Our starting design was a minibinder of 65 residues, modelled against a PLAT domain-containing protein from Mucor. Everything I'll show was computed, not measured: the structures are models, and each verdict on binding came from a predicted score for the interface. Whether any of these designs binds in reality is unknown.

The target sequence: MPLNIPFQTYIQTMKSFWLYLLSTLVVSSQAFCIYNHTPDTAFFMRQMTMNTGGTYSSRFKNENFRPEEKDCCSYTNSDCNKSGGPGDIITIAFLGNYNGVDNDHWFTATLPAGGWLDLYGGGSTGEAVSVRGHEADGTLFSPEIQVDVKGILLT

The starting binder: MSDNINLRGFELLSESPSPDGSAVVFVLRDNRLGDPIPSTVRLRVSADDRALQERIREQLAENAQ

Modelled complex:
Amino acid sequence: MPLNIPFQTYIQTMKSFWLYLLSTLVVSSQAFCIYNHTPDTAFFMRQMTMNTGGTYSSRFKNENFRPEEKDCCSYTNSDCNKSGGPGDIITIAFLGNYNGVDNDHWFTATLPAGGWLDLYGGGSTGEAVSVRGHEADGTLFSPEIQVDVKGILLT
Amino acid sequence: MSDNINLRGFELLSESPSPDGSAVVFVLRDNRLGDPIPSTVRLRVSADDRALQERIREQLAENAQ
Repeated sequence: MPLNIPFQTYIQTMKSFWLYLLSTLVVSSQAFCIYNHTPDTAFFMRQMTMNTGGTYSSRFKNENFRPEEKDCCSYTNSDCNKSGGPGDIITIAFLGNYNGVDNDHWFTATLPAGGWLDLYGGGSTGEAVSVRGHEADGTLFSPEIQVDVKGILLT
Repeated sequence: MSDNINLRGFELLSESPSPDGSAVVFVLRDNRLGDPIPSTVRLRVSADDRALQERIREQLAENAQ
């Protein structure tokens, strides 16, 4: 058996294996994720009761979700998604904080349990927080947003 | 500042009282991101806060012009 296989052939084989390995690691995201793309707003965020098997204390939450951060929960975790499927709709509540001052209102947004939300704007932008949603496969999802305004601003 | 509302880029789809009468619900389309499927916002305002309701109506009317 020849032991002097060309170095280029060996590198191509390793590249192919590595690409296969990377694709198997990346293809299966089993979570919903929230991304904070705002320049200067932190959020208190907490999952609501829709499609959760969790208690108030065990459901997905983050009490200081800062700009540039990402936070996820597996949809196979019943505290985050009751059915274990990526297509169930879950709801997250958000309270923004800009320069140490809480907004005077919460908003909620829906997303698929295998999808994600991107948050933009708010704070110094002078605009209300914008929310963009995606399904697990990257298809755009239109989140359903609710704002309770008793003296509340969308800025 | 709770009375500083910026609804630029929002389109009014409907306005109706909540079922229990405690609020007015403005259903808005958020056109700011330019997405082909924009998000929908249900903006609930206390039925008692008539000043805020009118301020919201004024901004949404300006957007429609």

In the model, the centre of the interface was a strand of the binder, residues 40 to 44, lying against the target's strand from Glu144 to Asp148. Binder residues Thr40, Arg42 and Arg44 made backbone hydrogen bonds to that strand. Between them, Val41 packed on the target's Ile145, and Leu43 packed on its Val147 and Val149. From the binder's helix, Leu52 also reached Val149.

The loop before the binder's strand covered a second patch. There, Arg32 formed a salt bridge with the target's Glu127 and hydrogen bonds around Ala128 to Ser130. Leu33 packed on Tyr120, Ser130 and Arg132, while Asp35 paired with Arg132. Binder residues Pro36, Pro38 and Ser39 then ran along the target's loop from Leu140 to Pro143.

Each change below was made to the best design so far, which I'll call the reference.

## Leu43Pro

The first change fell in the middle of the binder's central strand. Leu43 packed on the target's Val147 and Val149, an oily side chain on two oily neighbours. The change put a proline there.

Predicted affinity fell sharply, and the starting design remained the reference. The model no longer placed the binder with any confidence, so there were no new contacts to read. A likely reason is that proline, which has no backbone NH and a rigid ring, is poorly suited to the middle of a strand.

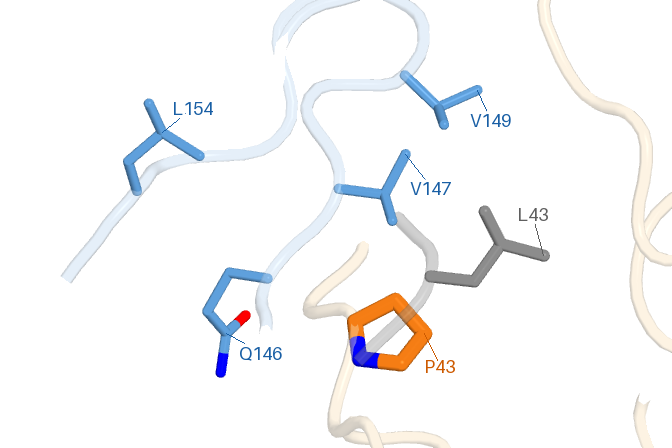
Close-up of Leu43Pro with the target's Gln146, Val147, Val149 and Leu154; the old side chain is gray, the new one orange and the target's residues blue. In every panel, a dashed line is a polar contact in that particular model; the description keeps to bonds found in a majority of the models.

## Asn4Gly

Next came a change near the start of the binder's chain. Asn4 sat in a loop and had no lasting contact with the target. Glycine removed its side chain altogether.

Predicted binding was essentially unchanged, and the reference stayed as it was. Gly4 had no lasting contact either. The likely reason is simple: the side chain that was removed had not been doing anything at the interface.

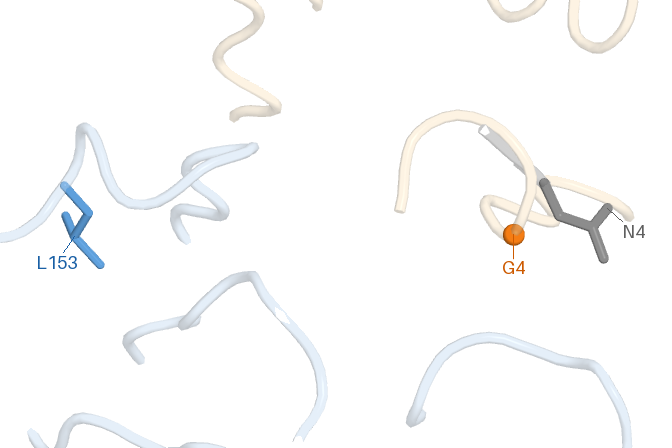
Close-up of Asn4Gly, with the target's Leu153.

## Leu33Glu

This design changed the loop patch. Leu33 of the binder lay against the target's Tyr120, Ser130 and Arg132. Glutamate replaced an oily side chain with a negatively charged one, close to a positively charged arginine.

Predicted binding was weaker, and the reference was kept. No trustworthy placement came out of the model, so we can't say whether Glu33 ever met Arg132. Presumably the charge so nearby did not make up for the oily packing that was lost.

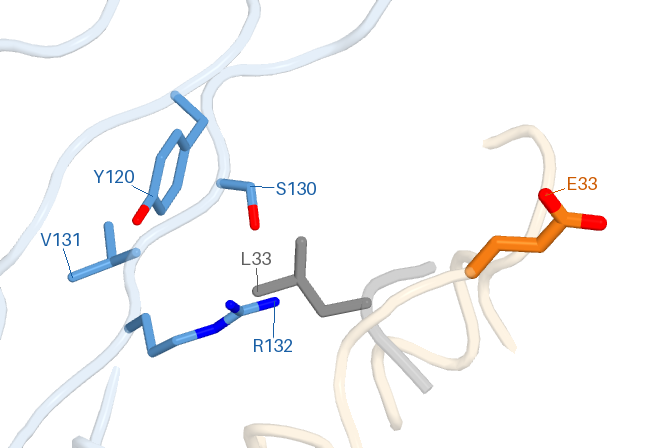
Close-up of Leu33Glu, with the target's Tyr120, Ser130, Val131 and Arg132.

## Val41Leu

Val41 sat in the binder's central strand and packed on the target's Ile145. Leucine kept the position oily but made the side chain larger.

Predicted affinity fell, so valine stayed in the reference. Again the model did not settle on a reliable pose. Since both residues are oily, size is the more likely cause: the larger side chain may not have suited the space beside Ile145.

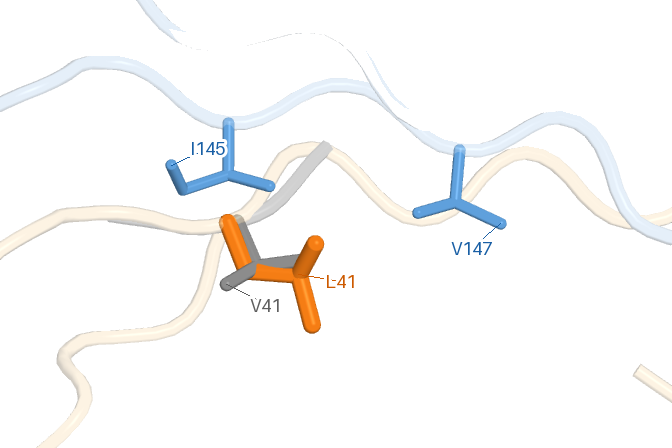
Close-up of Val41Leu, with the target's Ile145 and Val147.

## Leu52Lys

We then moved to the binder's helix, where Leu52 packed on the target's Val149. Lysine is long and flexible, but it ends in a positive charge.

The prediction was for weaker binding, and the reference did not change. The position of the complex became uncertain, leaving no contacts to compare. The likely problem was putting a charge where an oily side chain had met an oily valine.

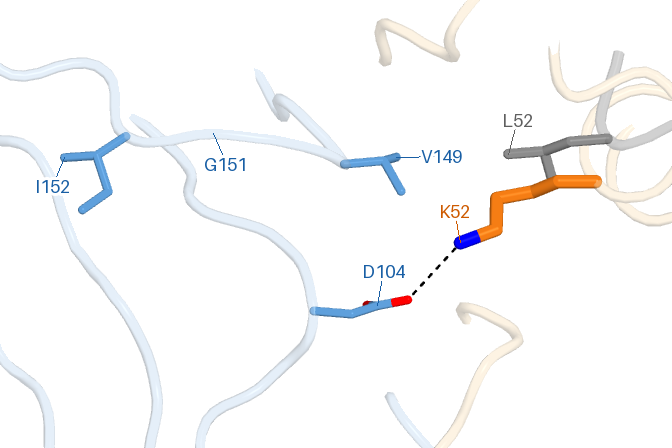
Close-up of Leu52Lys, with the target's Asp104, Val149, Gly151 and Ile152.

## Ser2Asp

Ser2, close to the binder's first residue, made only slight contact with the target's Asp104. Aspartate brought in a negative charge.

Predicted affinity held level, and the reference stood. Asp2 now lay near Asp104, two negative charges close together, which would normally be unwelcome. Elsewhere, the binder's Ile37 gained packing on Leu140 and Ser142, and the backbone of Thr40 gained a hydrogen bond with that of Pro143. Those gains may have offset the repulsion, though the contacts can't prove it.

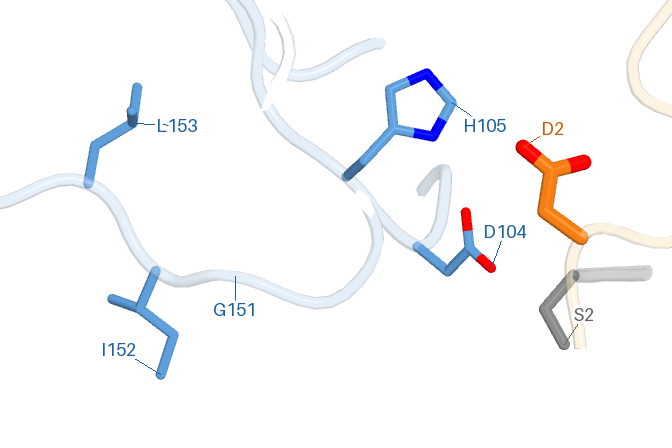
Close-up of Ser2Asp, with the target's Asp104, His105, Gly151, Ile152 and Leu153.

## Thr40Ile

Thr40 opened the binder's central strand, and its backbone was hydrogen-bonded to the backbone of the target's Ile145. The change to isoleucine kept a side chain branched next to the backbone but made it larger and fully oily.

Predicted binding was stronger, and this design became the new reference, carrying Ile40. The backbone bond to Ile145 remained, and another formed with Pro143. The binder's Ile37 also came to pack on Leu140 and Ser142. Isoleucine's strong tendency to sit in strands may have helped to steady this edge.

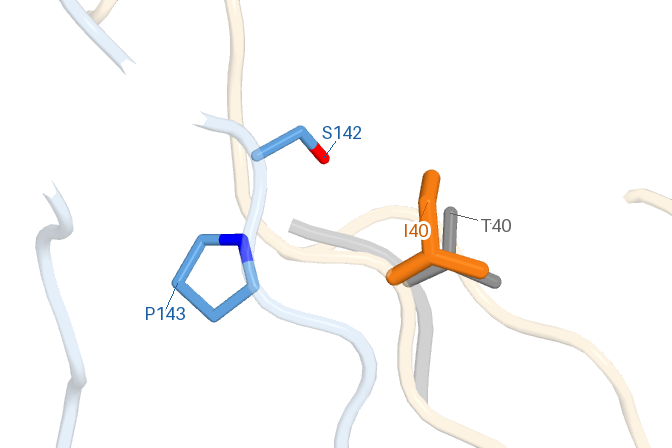
Close-up of Thr40Ile, with the target's Ser142 and Pro143.

## Ser39Ala

One residue earlier, Ser39 packed on the target's Pro143. Alanine is about the same size but lacks the hydroxyl group.

Predicted affinity rose, and Ala39 joined Ile40 in the reference. The listed contact was the same as before: Ala39 packed on Pro143. A plausible reason is that a small side chain with no polar group is better suited to lying against proline.

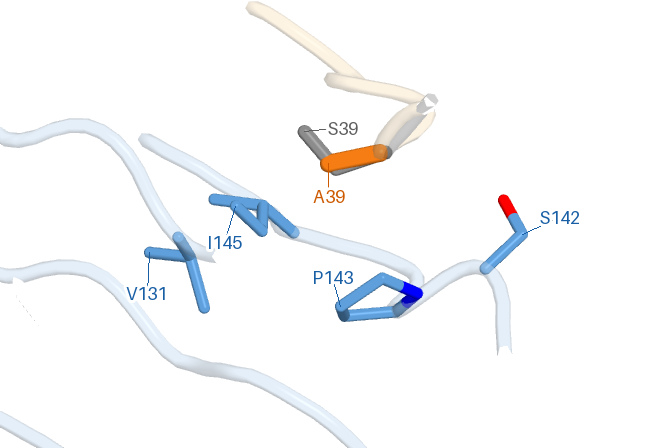
Close-up of Ser39Ala, with the target's Val131, Ser142, Pro143 and Ile145.

## Leu12Phe

Leu12 was in the binder's first strand and had no steady contact with the target. Phenylalanine exchanged one oily side chain for a larger, aromatic one.

Binding was predicted to be stronger, and Phe12 was carried forward with Ala39 and Ile40. Phe12 itself still touched nothing on the target. The new contacts were elsewhere: the binder's Ile5 packed on Val101, Phe10 packed on Tyr98, and Asp30 hydrogen-bonded to Tyr98. The effect was therefore probably indirect, perhaps through the binder's own packing, but the contacts don't show how.

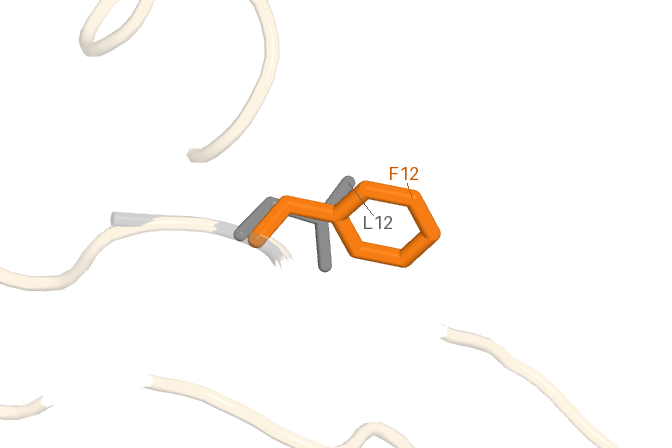
Close-up of Leu12Phe; no target residue is close enough to be drawn.

## Leu43His

This design returned to the central strand, where Leu43 still packed on the target's Val147 and Val149. Histidine, unlike proline, can sit in a strand, but it is more polar than leucine.

Predicted affinity fell, and the reference kept its leucine. His43 still packed on Val147 but lost Val149. The binder's Asn4 and Asn6 gained contacts around Asn99, Val101 and Gly126, while the recent contacts of Ile5, Phe10 and Asp30 disappeared. The likely reason is that a polar ring was a poor substitute for leucine beside the valines.

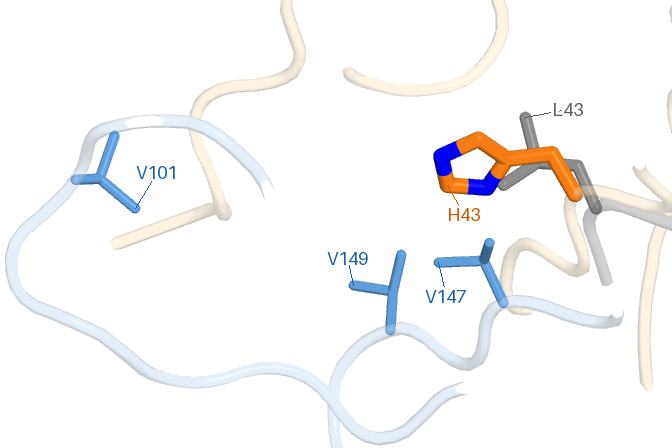
Close-up of Leu43His, with the target's Val101, Val147 and Val149.

## Ile37Asn/Ser46Asp/Ile56Val

Three changes came together here. Ile37, in the binder's loop, packed on the target's Leu140 and Ser142. Ser46, at the end of the central strand, made slight contact with Ile152. Ile56, in the helix, touched nothing steadily. They became asparagine, aspartate and valine.

Predicted binding was stronger, and all three changes entered the reference. The binder shifted on the target. Asn37 had only light contact with Phe141 and Ser142, Asp46 lay near the like-charged Asp148, and Val56 just reached Val149. Meanwhile Ile5 moved from Val101 to Leu153, Leu43 gained Ile152, and Asp35 gained Leu140. The new pose may account for the gain, but the three changes can't be separated.

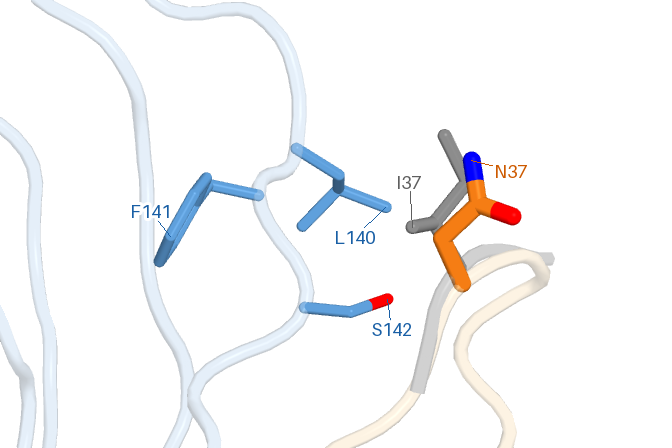
Close-up of Ile37Asn, with the target's Leu140, Phe141 and Ser142.

## Arg32Thr

In the reference, Arg32 hydrogen-bonded through its side chain to the backbone of the target's Ala128 and Val129, and packed on Ser130. Threonine is much shorter and has no charge.

The predicted loss of affinity was large, and Arg32 stayed. Thr32 managed a hydrogen bond to Ser130 but lost those to Ala128 and Val129. The pose moved too: the binder's Arg44 gained a salt bridge with Asp148, while Ile5, Leu43 and Val45 gave up oily contacts. Most likely, threonine was too short to do arginine's work.

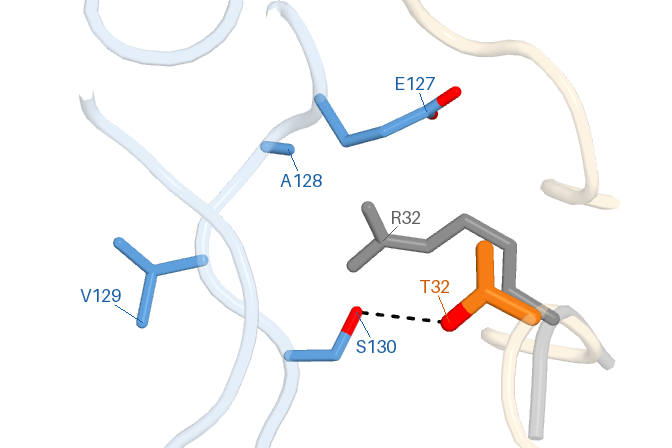
Close-up of Arg32Thr, with the target's Glu127, Ala128, Val129 and Ser130.

## Asn4Lys/Asn37Ile/Ala39Met

Here Asn4, which lightly touched the target's Leu153, became lysine. Asn37, with its light contact to Phe141 and Ser142, went back to isoleucine. Ala39, packed on Pro143, became the much longer methionine.

Predicted binding was far weaker, and none of the three was kept. Lys4 packed on Asp104, and Ile37 regained Leu140 and Ser142. Met39, however, left Pro143 for Ser130 and Val131. The pose shifted, with Ile5 losing Val149 and Leu153. Methionine's bulk is one possible cause, but this design can't assign the blame.

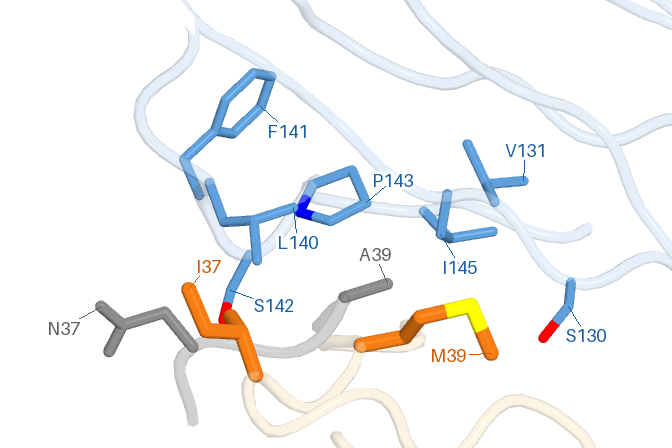
Close-up of Ala39Met and Asn37Ile, with the target's Ser130, Val131, Leu140, Phe141, Ser142, Pro143 and Ile145.

## Ala39Thr

Position 39 was then changed alone. Ala39 packed on the target's Pro143, and threonine added a little bulk and a hydroxyl group.

Even so, predicted affinity dropped a long way, and alanine stayed in the reference. Thr39 kept Pro143 and even added Ile145, so its own contacts don't explain the fall. The losses were elsewhere: Ile5 from Leu153, Leu33 from Tyr120, and Asp35 from its packing on Arg132. Perhaps the added size disturbed how the neighbouring loop settled.

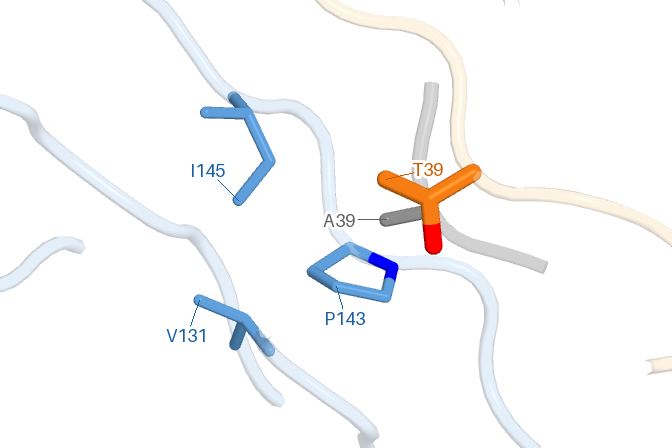
Close-up of Ala39Thr, with the target's Val131, Pro143 and Ile145.

## Leu33Arg/Ala39Tyr/Val56Ser

Another set of three followed. Leu33 packed on the target's Tyr120, Ser130 and Arg132; Ala39 packed on Pro143; Val56 just touched Val149. They became arginine, tyrosine and serine.

The design was predicted to bind far more weakly, and the reference was unchanged. The model found no dependable placement. Arginine would have brought a positive charge towards the target's Arg132, and tyrosine much more bulk beside Pro143. Either could have hurt, but the result belongs to the set.

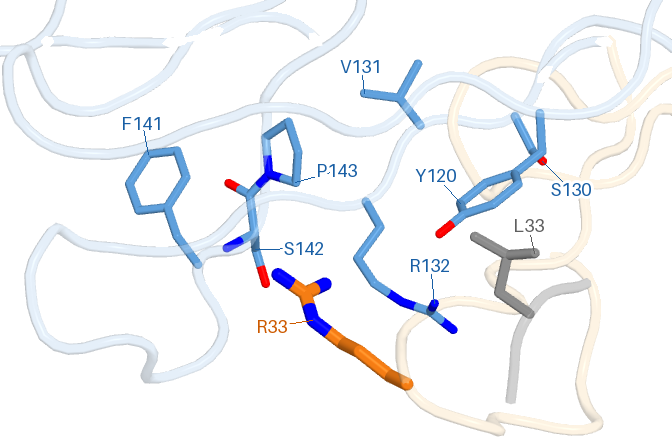
Close-up of Leu33Arg, laid onto the earlier design's pose, with the target's Tyr120, Ser130, Val131, Arg132, Phe141, Ser142 and Pro143.

## Leu33Gln

Leu33 was next changed by itself, with the same three target neighbours: Tyr120, Ser130 and Arg132. Glutamine is polar but uncharged, so it tested polarity without a full charge.

Predicted affinity fell, and Leu33 remained. Gln33 kept only a slight touch on Ser130. The pose shifted, Asp35 lost Arg132 and Leu140, and Ile5 lost Leu153, although Asn37 now packed on Leu140 and Phe141. It seems that polarity alone was enough to spoil leucine's oily packing.

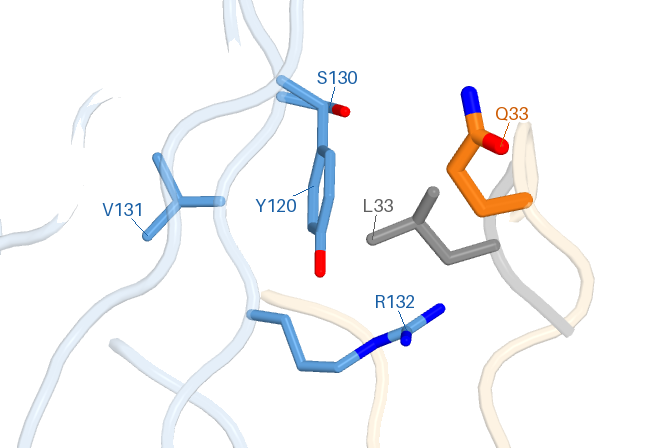
Close-up of Leu33Gln, with the target's Tyr120, Ser130, Val131 and Arg132.

## Asn4Phe

Asn4 had only a faint contact with the target's Leu153. Phenylalanine offered a large aromatic side chain in its place.

Predicted binding was weaker, and asparagine was retained. Phe4 found no steady partner on the target. Arg44 gained a salt bridge with Asp148, and Asp46 no longer sat close to that same aspartate, both of which look favourable. The contacts therefore don't explain the fall.

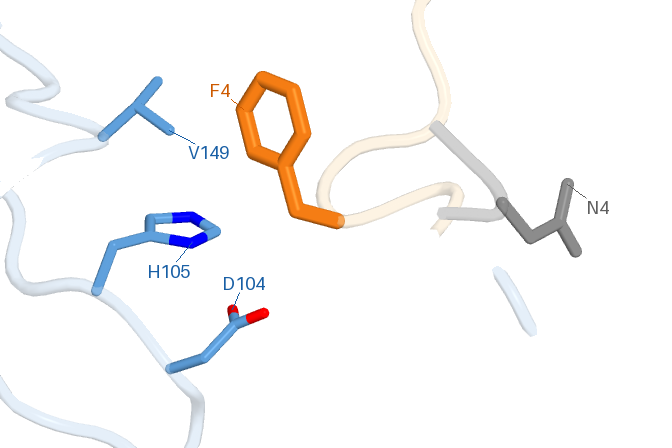
Close-up of Asn4Phe, with the old binder laid onto the new pose and the target's Asp104, His105 and Val149.

## Arg32Met/Asp35Asn/Asn37Gly

Three loop positions changed together. Arg32 held the backbone of the target's Ala128 and Val129 and packed on Ser130. Asp35 formed a salt bridge with Arg132 and packed on it and Leu140. Asn37 lightly touched Phe141 and Ser142. The replacements were methionine, asparagine and glycine.

Predicted affinity fell heavily, and the reference stood. No pose could be relied on. Two charged side chains had gone, and with them, probably, the salt bridge to Arg132, but the separate effects remain unknown.

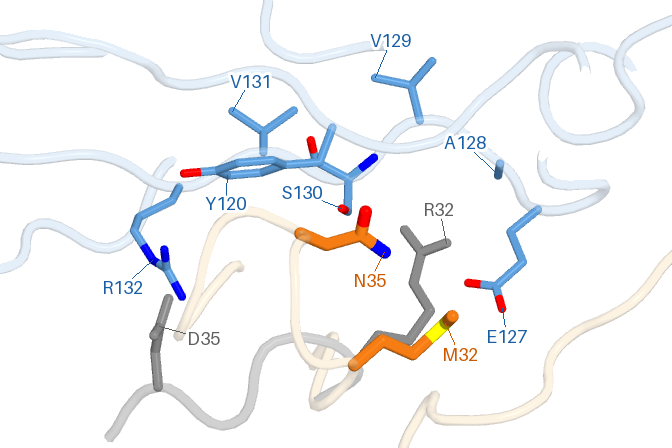
Close-up of Arg32Met and Asp35Asn, laid onto the earlier design's pose, with the target's Tyr120, Glu127, Ala128, Val129, Ser130, Val131 and Arg132.

## Asp30Glu

Asp30, in the binder's second strand, made slight contact with the target's Ser130. Glutamate kept the negative charge and lengthened the side chain.

Predicted binding was much weaker, and Asp30 was kept. The model lost confidence in the complex, so there were no contacts to explain the size of the drop. With the charge unchanged, the extra length is the natural suspect.

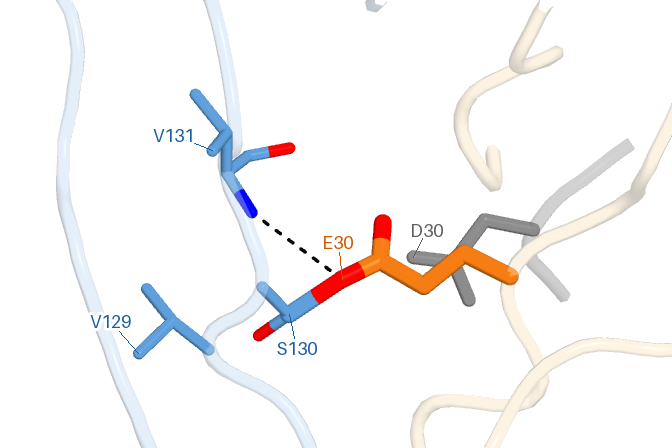
Close-up of Asp30Glu, with the target's Val129, Ser130 and Val131.

## What this target wants

The best design overall was therefore the reference set by Ile37Asn/Ser46Asp/Ile56Val, which also carried Leu12Phe, Ser39Ala and Thr40Ile. Its predicted affinity was far higher than the starting design's.

The final binder: MSDNINLRGFEFLSESPSPDGSAVVFVLRDNRLGDPNPAIVRLRVDADDRALQERVREQLAENAQ

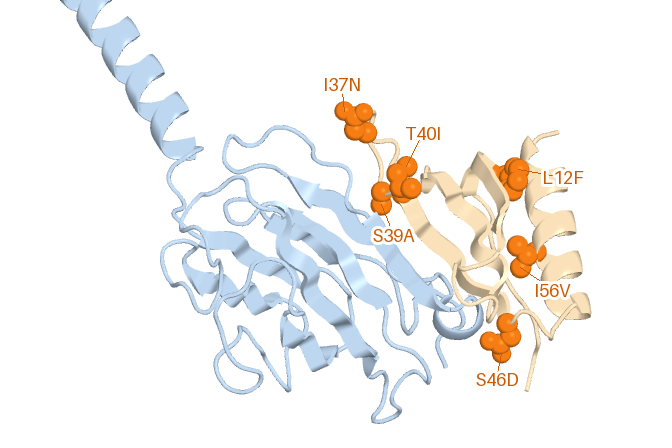
The whole final complex, with the target pale blue, the binder pale orange and the side chains that differ from the start shown as orange spheres.

The predictions favor a binder strand laid along the target's Glu144 to Asp148, with oily side chains facing its oily residues. Leucine suited position 43, near Val149 and Ile152; proline and histidine were both worse. Valine was better than leucine at 41, beside Ile145, and isoleucine better than threonine at 40. In the helix, Leu52 was better than lysine against Val149.

In the loop, the predictions favor leucine at 33, over Tyr120, Ser130 and Arg132. Glutamate and glutamine each weakened predicted binding, and arginine failed in company. Arg32 looked valuable for its hold on the backbone of Ala128 and Val129, since threonine alone cost a great deal. Asp35 matched the charge of Arg132, but it was only ever changed alongside others, so its importance is inferred.

Position 39, against Pro143, favored small alanine. Serine was less good and threonine far worse; methionine and tyrosine also failed, though only in combinations. At position 30, keep aspartate: even glutamate was too much of a change.

Other positions teach less. Changes at 2 and 4 could be neutral, though phenylalanine at 4 was not. Phe12 helped without touching the target. The parts played by Asn37, Asp46 and Val56 remain unresolved, because they arrived together. What to avoid, then, is polarity or charge in the oily contacts, extra bulk at 39 and 41, and proline in the central strand.